# Fitting a helical minibinder to mouse Ly6D

A lone tyrosine stood out at our site on mouse lymphocyte antigen 6D (Ly6D), the only aromatic residue among strands and loops of aliphatic and polar side chains. Facing that site was a helical minibinder of 81 residues.

The target sequence: LRCHVCTNSANCKNPQVCPSNFYFCKTVTSVEPLNGNLVRKECANSCTSDYSQQGHVSSGSEVTQCCQTDLCNERLVS

The starting binder: SIADQLEEIEEFIELLELMIRKGKSKKFFNAFRRSAERMVRRARRAIRRELRKRPTAVLKRQRRELERLKRRLARVIRRAN

This is the structural model for those sequences.
């Protein structure tokens, strides 16, 4: 499986071959009141199977999205 | 680059549209809305700065694209209210 892997870049496109047992591509998009947005894309060995999102963190809000096809995390919404 | 900034804005608008479809709270939506609005202001400044240096066809297209994205963002905000 290949995923995009990057931190602190909203338009990162950095294809990487995932390590063994990493079956998900993951994108975490977070916003903080004073600092704007942060995007993290990574390979993941566990990830939620749907598009449900959590936004209860007191320091900011974030969205986690998961997918399982090659390079599927190129965009924030796939 | 300006192209990257426009793509980021479009992706954030798509994310806001998803939040509407998923029924996320207005507080959650507004946290991301504020970020999208900041990105629009940043892109506008960058385009205006570059247009002062040299008005090219690419920059004029990017200005038009930003205006389109601003209108799309405004529509999404209205739907959330």
């Amino acid at each position: 499986l290949r995923c995009h892997v990057c931190t602190n870049s909203a338009n990162c496109k950095n294809p990487q071959v995932c390590p063994s047992n990493f079956y998900f591509c993951k994108t975490v998009t977070s916003v903080e009141p004073l600092n704007g947005n942060l995007v993290r894309k990574e390979c993941a060995n566990s990830c939620t199977s749907d598009y449900s999102q959590q936004g209860h963190v007191s320091s900011g809000s974030e969205v986690t999205q998961c997918c399982q096809t090659d390079l599927c995390n190129e965009r924030l919404v796939s | 680059s300006i192209a990257d900034q426009l793509e980021e804005i479009e992706e954030f608008i798509e994310l806001l549209e998803l939040m509407i479809r998923k029924g996320k709270s207005k507080k959650f939506f507004n946290a991301f809305r504020r970020s999208a609005e900041r990105m629009v202001r940043r892109a506008r400044r960058a385009i205006r700065r570059e247009l002062r240096k040299r008005p090219t066809a690419v920059l004029k297209r990017q200005r038009r694209e930003l205006e389109r994205l601003k209108r799309r963002l405004a529509r999404v905000i209205r739907r959330a209210n």

Every structure and every effect on binding here came from a computer prediction, with no laboratory measurement behind it.

That tyrosine, target Y51, lay in a loop. At the start, the binder's first helix ran from target A10 and N11 to L76 and V77, while its second helix covered the strand residues V31, S61, E62 and V63. In each round, a script made mutations in the best design so far, which I will call the reference.

## Round 1: L15H+K22Y

L15H+K22Y was predicted to lower affinity sharply. In helix 1, L15 had rested against target T29 and V77, while K22 only grazed target Y51. The variant could not be placed reliably on the target. A polar ring may have suited the leucine's spot poorly, but the two mutations were not tested separately.

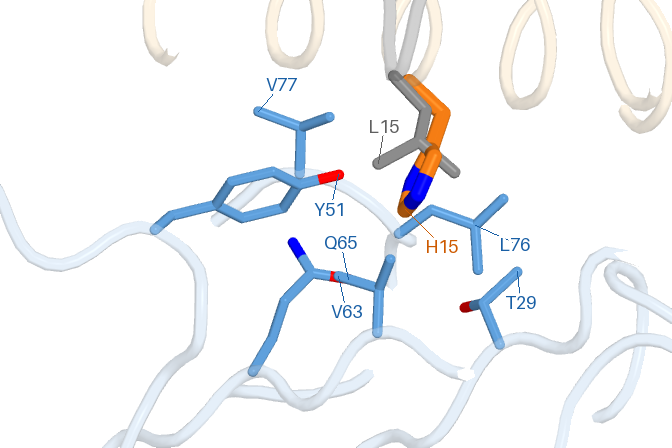
L15H near target T29, L76 and V77, with the old side chain gray, the new one orange and target residues blue. These views use one predicted model apiece and draw its polar contacts as dashes; the discussion ignores those that don't recur across predictions.

## Round 2: F12M+K24A

Given F12M+K24A, the variant was expected to fall short of the reference in binding. The F12 ring in helix 1 had spanned target T29, V31, N37 and L76, whereas K24, in a binder loop, had no lasting partner. No dependable arrangement emerged for the variant, so I cannot say what the replacements did.

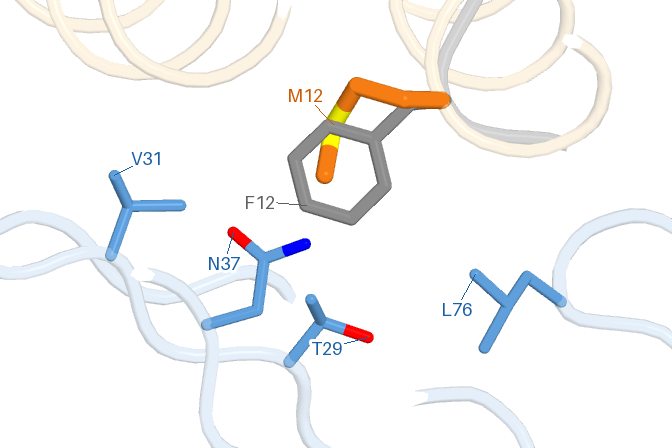
F12M beside target T29, V31, N37 and L76.

## Round 3: E11W+F12E

E11W+F12E was predicted to leave the binder far less able to bind. In helix 1, E11 had formed a salt bridge with target R75, which tryptophan could not supply. Glutamate at 12 put a charge where a ring had met target V31 and L76. Either could have hurt, although the new complex was too uncertain to inspect.

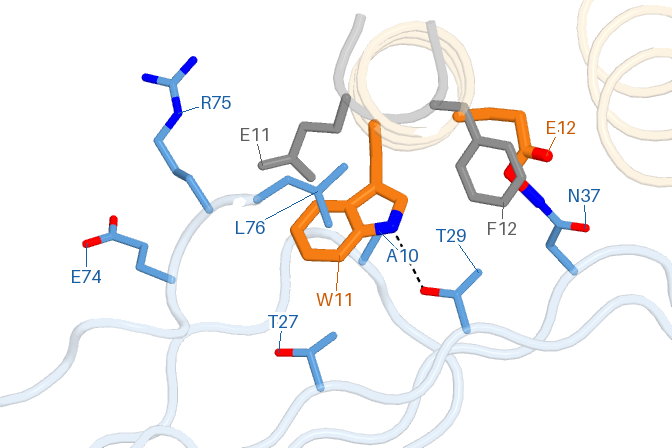
E11W+F12E with target T29, N37, R75 and L76.

## Round 4: F28L+S35A

Per the model, F28L+S35A probably boosted affinity. In helix 2, F28 had lain across target S61, E62 and V63, and the smaller leucine kept only V63. S35 had merely brushed target V31, but alanine packed against it, plausibly a better match for a nonpolar valine. Although binder L15 lost target T29, the pair went forward as the new reference.

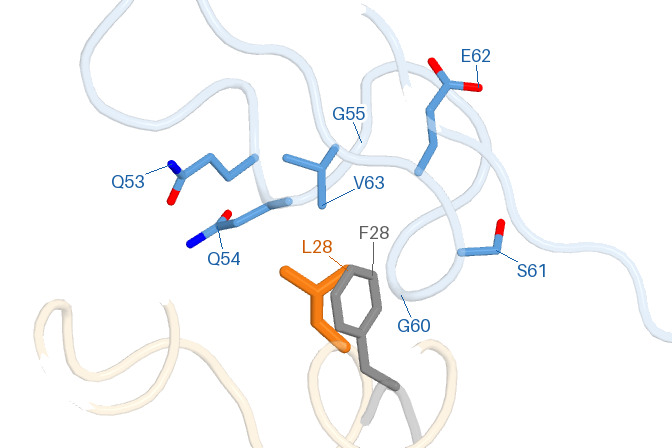
F28L facing target S61, E62 and V63.

## Round 5: D4N+L18Q

Swapping in D4N+L18Q left a binder predicted to be about equally good. In helix 1, N4 hydrogen-bonded through its backbone to target N11, which D4 had hardly reached. Q18 kept the leucine's contact with target V77 and added a hydrogen bond to Y51. New polar contacts brought no clear advantage, and the reference stayed.

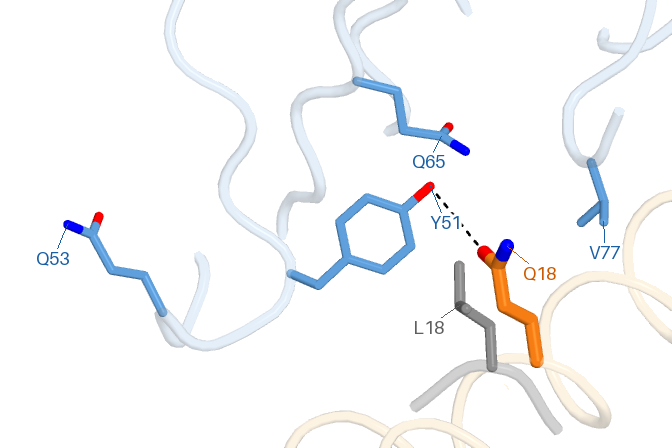
L18Q near target Y51 and V77.

## Round 6: E14D+R38I

With E14D+R38I, the reference was roughly matched in predicted binding. The shorter acid in helix 1 preserved both the salt bridge to target R75 and the contact with V77. In helix 2, R38 had only skimmed target E32, P33 and N37, so presumably little was lost when isoleucine found no partner. Neither mutation was kept.

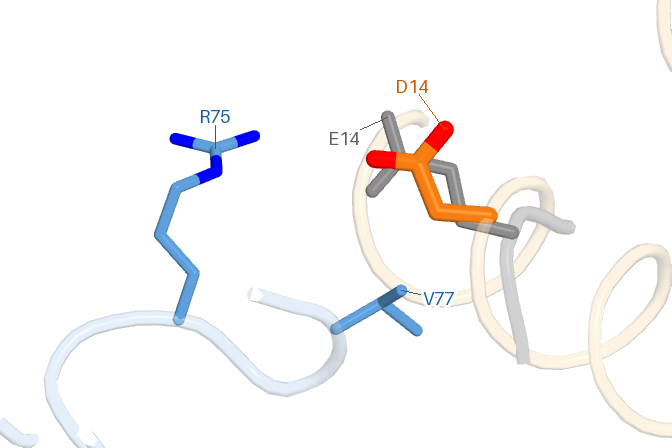
E14D beside target R75 and V77.

## Round 7: L15W+A31Q

L15W+A31Q came out of the prediction as strongly affinity-lowering. L15 had sat against target V77, and A31 in helix 2 had lightly touched target V31 and S61. Both replacements were bulkier, so crowding was a plausible cause, but there was no trustworthy model of the complex to confirm it.

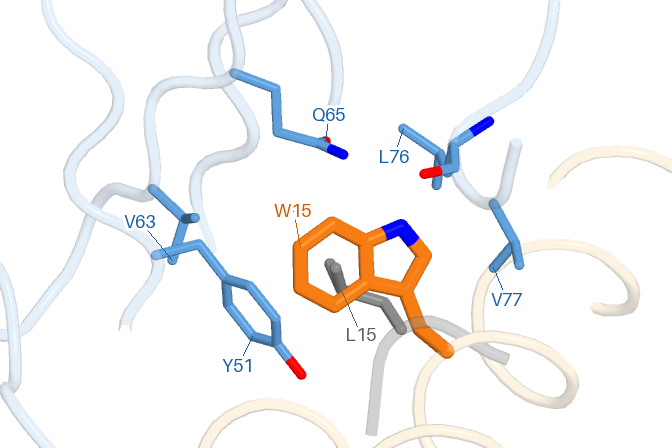
L15W among target Y51, V63, L76 and V77.

## Round 8: K27H+L28T

Given K27H+L28T, the variant was expected to roughly equal the reference. In helix 2, H27 reached target Q53 and the S58 backbone, where lysine had held nothing. T28 traded leucine's packing against target V63 for hydrogen bonds to S61 and the Q53 backbone. Polar contacts apparently compensated for a nonpolar one, and the reference stood.

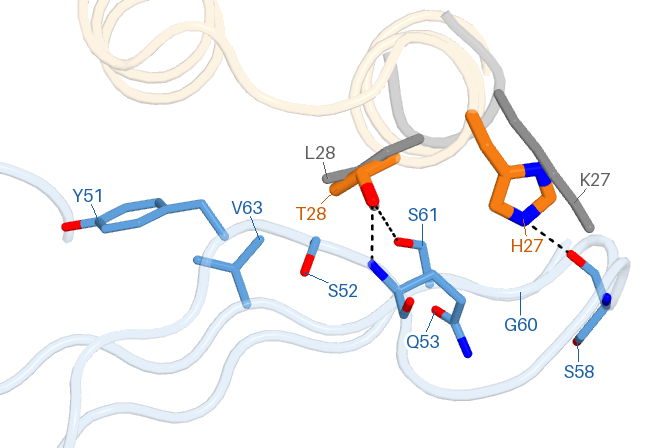
K27H+L28T near target Q53, S58, S61 and V63.

## Round 9: D4Y+F32Y

D4Y+F32Y was predicted to leave the binder about as able to bind. Y4 gained packing and a hydrogen bond with target N11. In helix 2, Y32 kept most of the phenylalanine's contacts and hydrogen-bonded to the backbone of target T29 and S61. Those bonds may only have repaid the cost of taking polar groups out of water, and the pair was dropped.

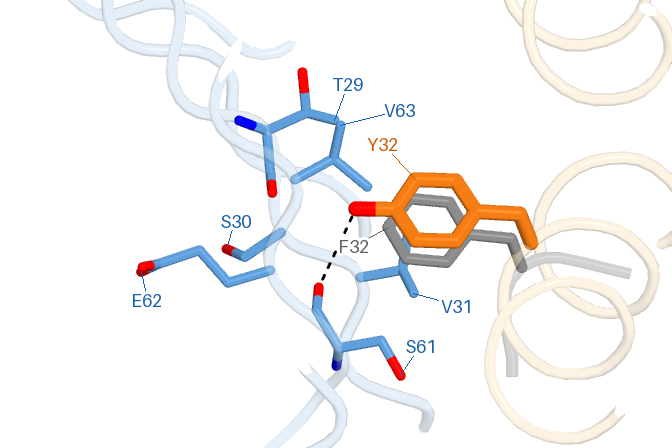
F32Y against target T29, V31, S61 and V63.

## Round 10: L18E+M19I

According to the model, L18E+M19I probably did little to affinity. E18 retained target V77 and added Y51. Next to it in helix 1, I19 also met target Y51, whereas methionine had just grazed V63. Meanwhile, binder E11 lost its hydrogen bond to the target L76 backbone, perhaps offsetting these gains. The reference was unchanged.

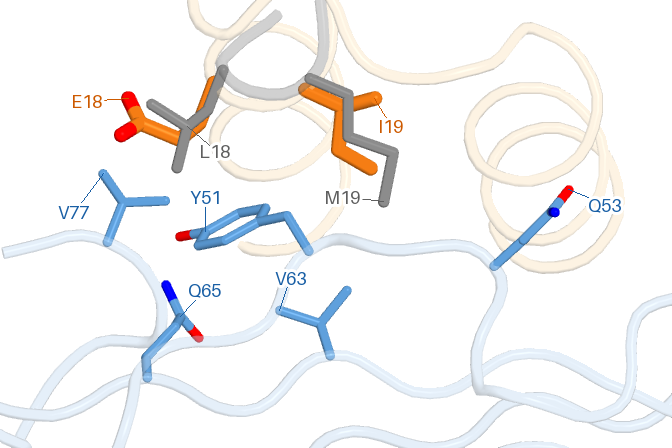
L18E+M19I with target Y51, V63 and V77.

## Round 11: E8M+K24E+P55A

Swapping in E8M+K24E+P55A gave much the same predicted binding. Position 8 in helix 1 switched from target A10 to V39. In the binder's loops, E24 leaned on target Y51 as K24 had, despite the reversed charge, and position 55 stayed out of contact. None of the three was retained.

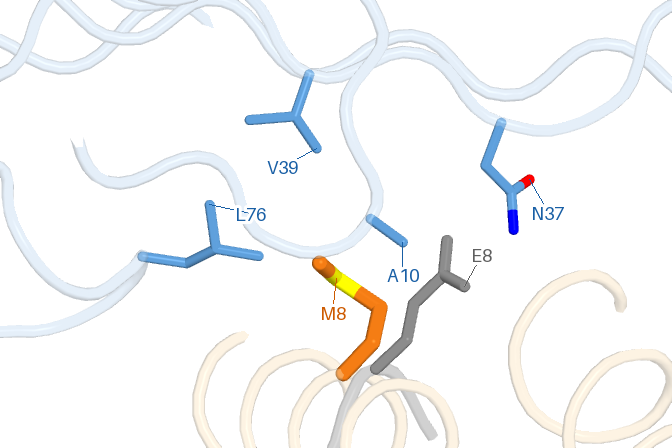
E8M near target A10, N37 and V39.

## Round 12: Q5E+L16M

Against Q5E+L16M, the reference remained slightly the better binder in the prediction. Neither helix 1 position held a steady target contact before or after. Elsewhere, contacts shifted both ways, with binder L18 losing target V77 and binder L15 gaining target V63. Any effect was presumably indirect.

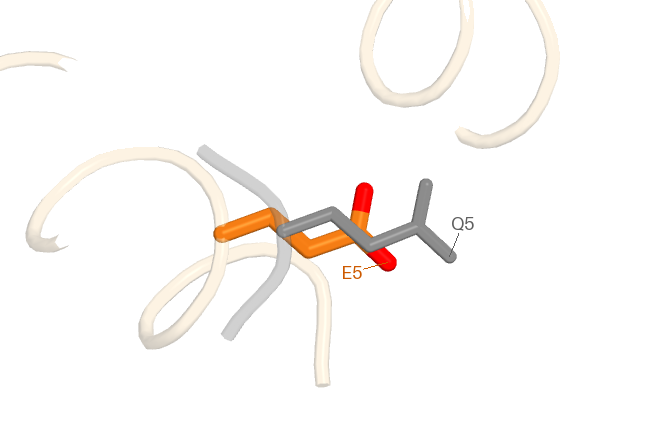
Q5E, with no target residue close enough to draw.

## Round 13: E8Q+K24A

E8Q+K24A was computed to be affinity-enhancing. Q8 still touched target A10, and A24 still touched target Y51. The gains lay nearby, where binder M19, K22 and L28 picked up target V63, Y51 and S61, respectively. Removing two charges may have let the helices settle differently. This became the reference, although K24A had belonged to a losing pair in round 2.

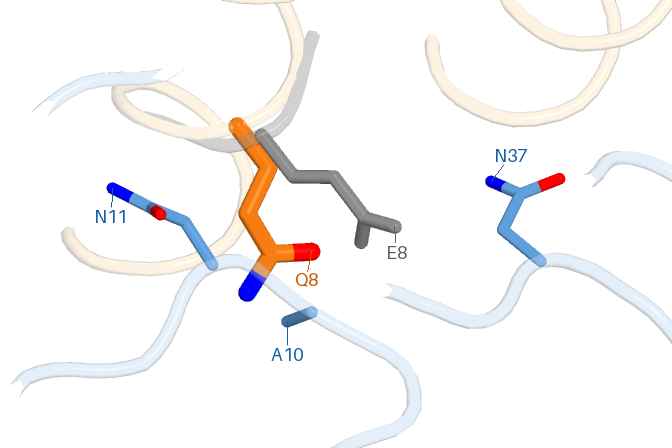
E8Q beside target A10, N11 and N37.

## Round 14: L18A+M19I

Given L18A+M19I, binding was expected to stay about level with the reference. Alanine all but gave up the leucine's hold on target Y51 and V77, while I19 kept target V63 and added Y51. One neighbor may have covered for the other, but the pair was not adopted.

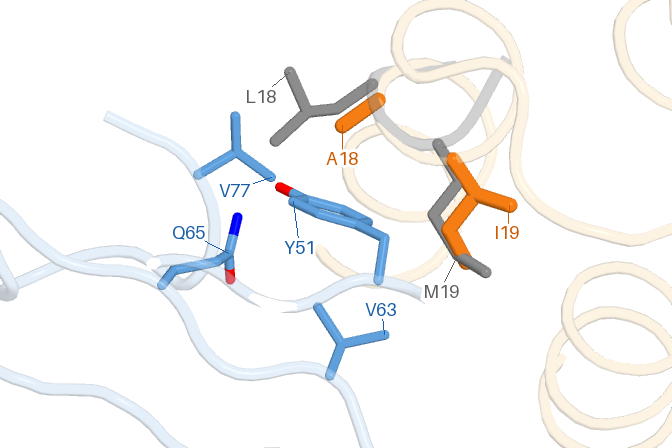
L18A+M19I facing target Y51, V63 and V77.

## Round 15: L18A+A74Q

L18A+A74Q was predicted to leave the binder less able to bind. A18 again withdrew from target Y51 and V77, and this time binder M19 lost target V63. Position 74 in helix 3 had no steady contact either way. That fitted the idea that I19 had compensated in round 14, though an effect of A74Q could not be excluded.

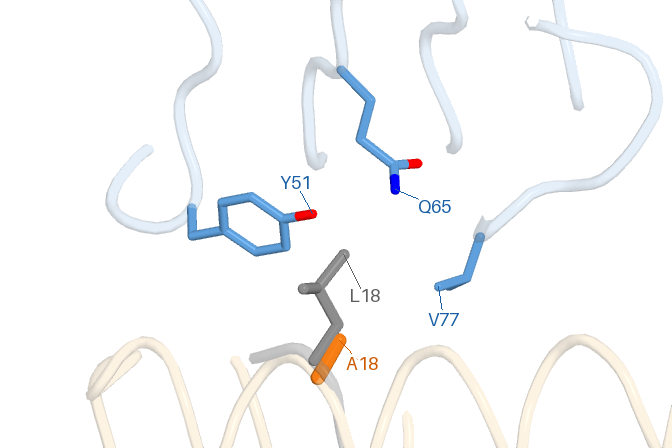
L18A near target Y51, Q65 and V77.

## Round 16: F12M+M19I+G23K

Per the model, F12M+M19I+G23K probably raised affinity. The contacts did not explain why. M12 only brushed target N37 and L76, giving up the ring's broad packing, and binder E7 lost its salt bridge to target K13. I19 kept target V63, while loop position 23 remained free. All three mutations entered the reference, including F12M, which had fared worse in different company in round 2.

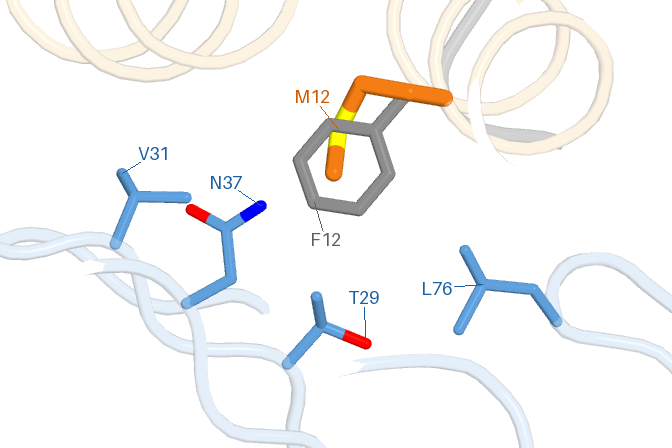
F12M with target T29, V31, N37 and L76.

## Round 17: S25Q+K27T+F32Y

Swapping in S25Q+K27T+F32Y produced a far weaker binder in the prediction. Q25, in a binder loop, came just within reach of target Q53, and T27 hydrogen-bonded to that residue where lysine had packed. Y32 added bonds to the backbone of target T29, S61 and V63. However, binder Q8 lost target A10, and binder E11 lost target N11. Gains along helix 2 may have unseated helix 1, but F32Y, tolerated in round 9, could not be singled out.

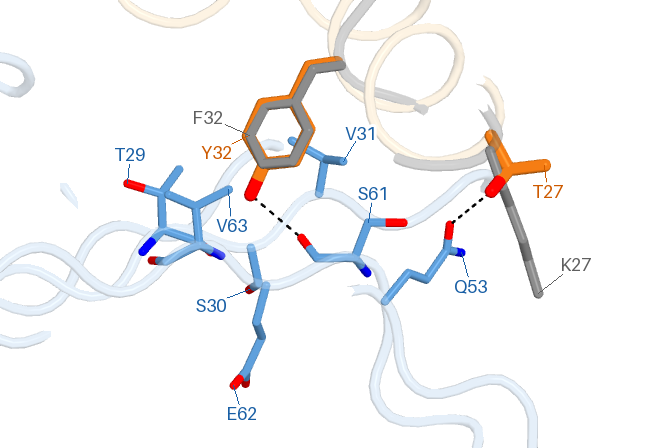
K27T+F32Y near target T29, Q53, S61 and V63.

## Round 18: E11F+M12N+L18F

Against E11F+M12N+L18F, the reference was predicted to be by far the better binder. F11 added target V39 but lost the glutamate's hydrogen bond to target N11. N12 scarcely reached target N37, and F18 exchanged target Y51 for V63. Binder L15 and L28 also lost target V77 and V63, respectively, suggesting that the new rings disturbed the surrounding fit.

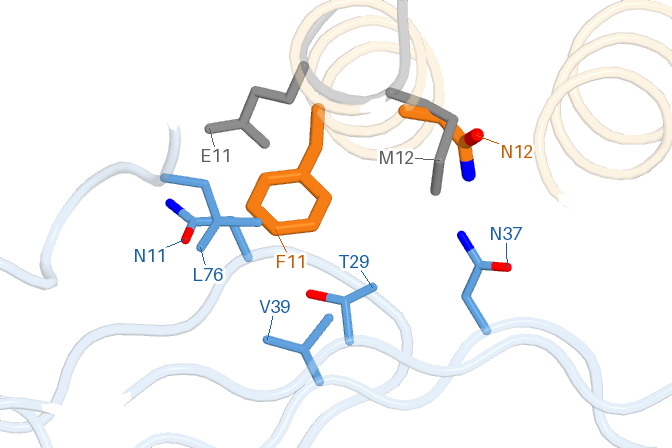
E11F+M12N beside target N11, N37, V39 and L76.

## The final design and what the target favored

The best design came from round 16 and carried E8Q+F12M+M19I+G23K+K24A+F28L+S35A. It was predicted to bind far better than the start, with moderate confidence in its interface.

Its sequence: SIADQLEQIEEMIELLELIIRKKASKKLFNAFRRAAERMVRRARRAIRRELRKRPTAVLKRQRRELERLKRRLARVIRRAN

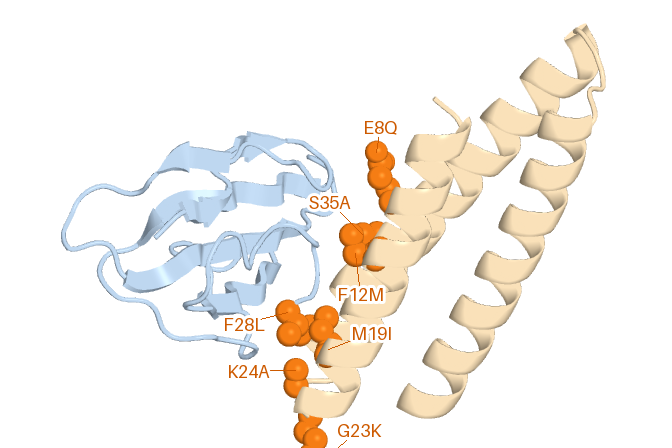
The final complex, with the target pale blue, the binder pale orange and side chains that differ from the start as orange spheres.

So what did this target want? The predictions favored a nonpolar face built from two helices. On helix 1, L15 met target T29 and V77, L18 spanned target Y51, Q65 and V77, and I19 met target V63. On helix 2, the F32 ring covered the target strands around V31 and V63, flanked by a medium-sized L28 and a small A35. Binder K22, A24 and L28 joined L18 around the target's lone tyrosine.

Toward the edge, the favored design had a neutral Q8 against target A10 and a glutamate at 11 bonding to target N11. Binder positions 18 and 28 tolerated polar side chains, and position 12 took phenylalanine or methionine depending on the accompanying mutations.

The predictions argued against rings at binder positions 11 and 15 and against charged or polar residues at 12, although each was tested only alongside other mutations. They also gave little reason to chase hydrogen bonds for their own sake, since variants that added them often did no better.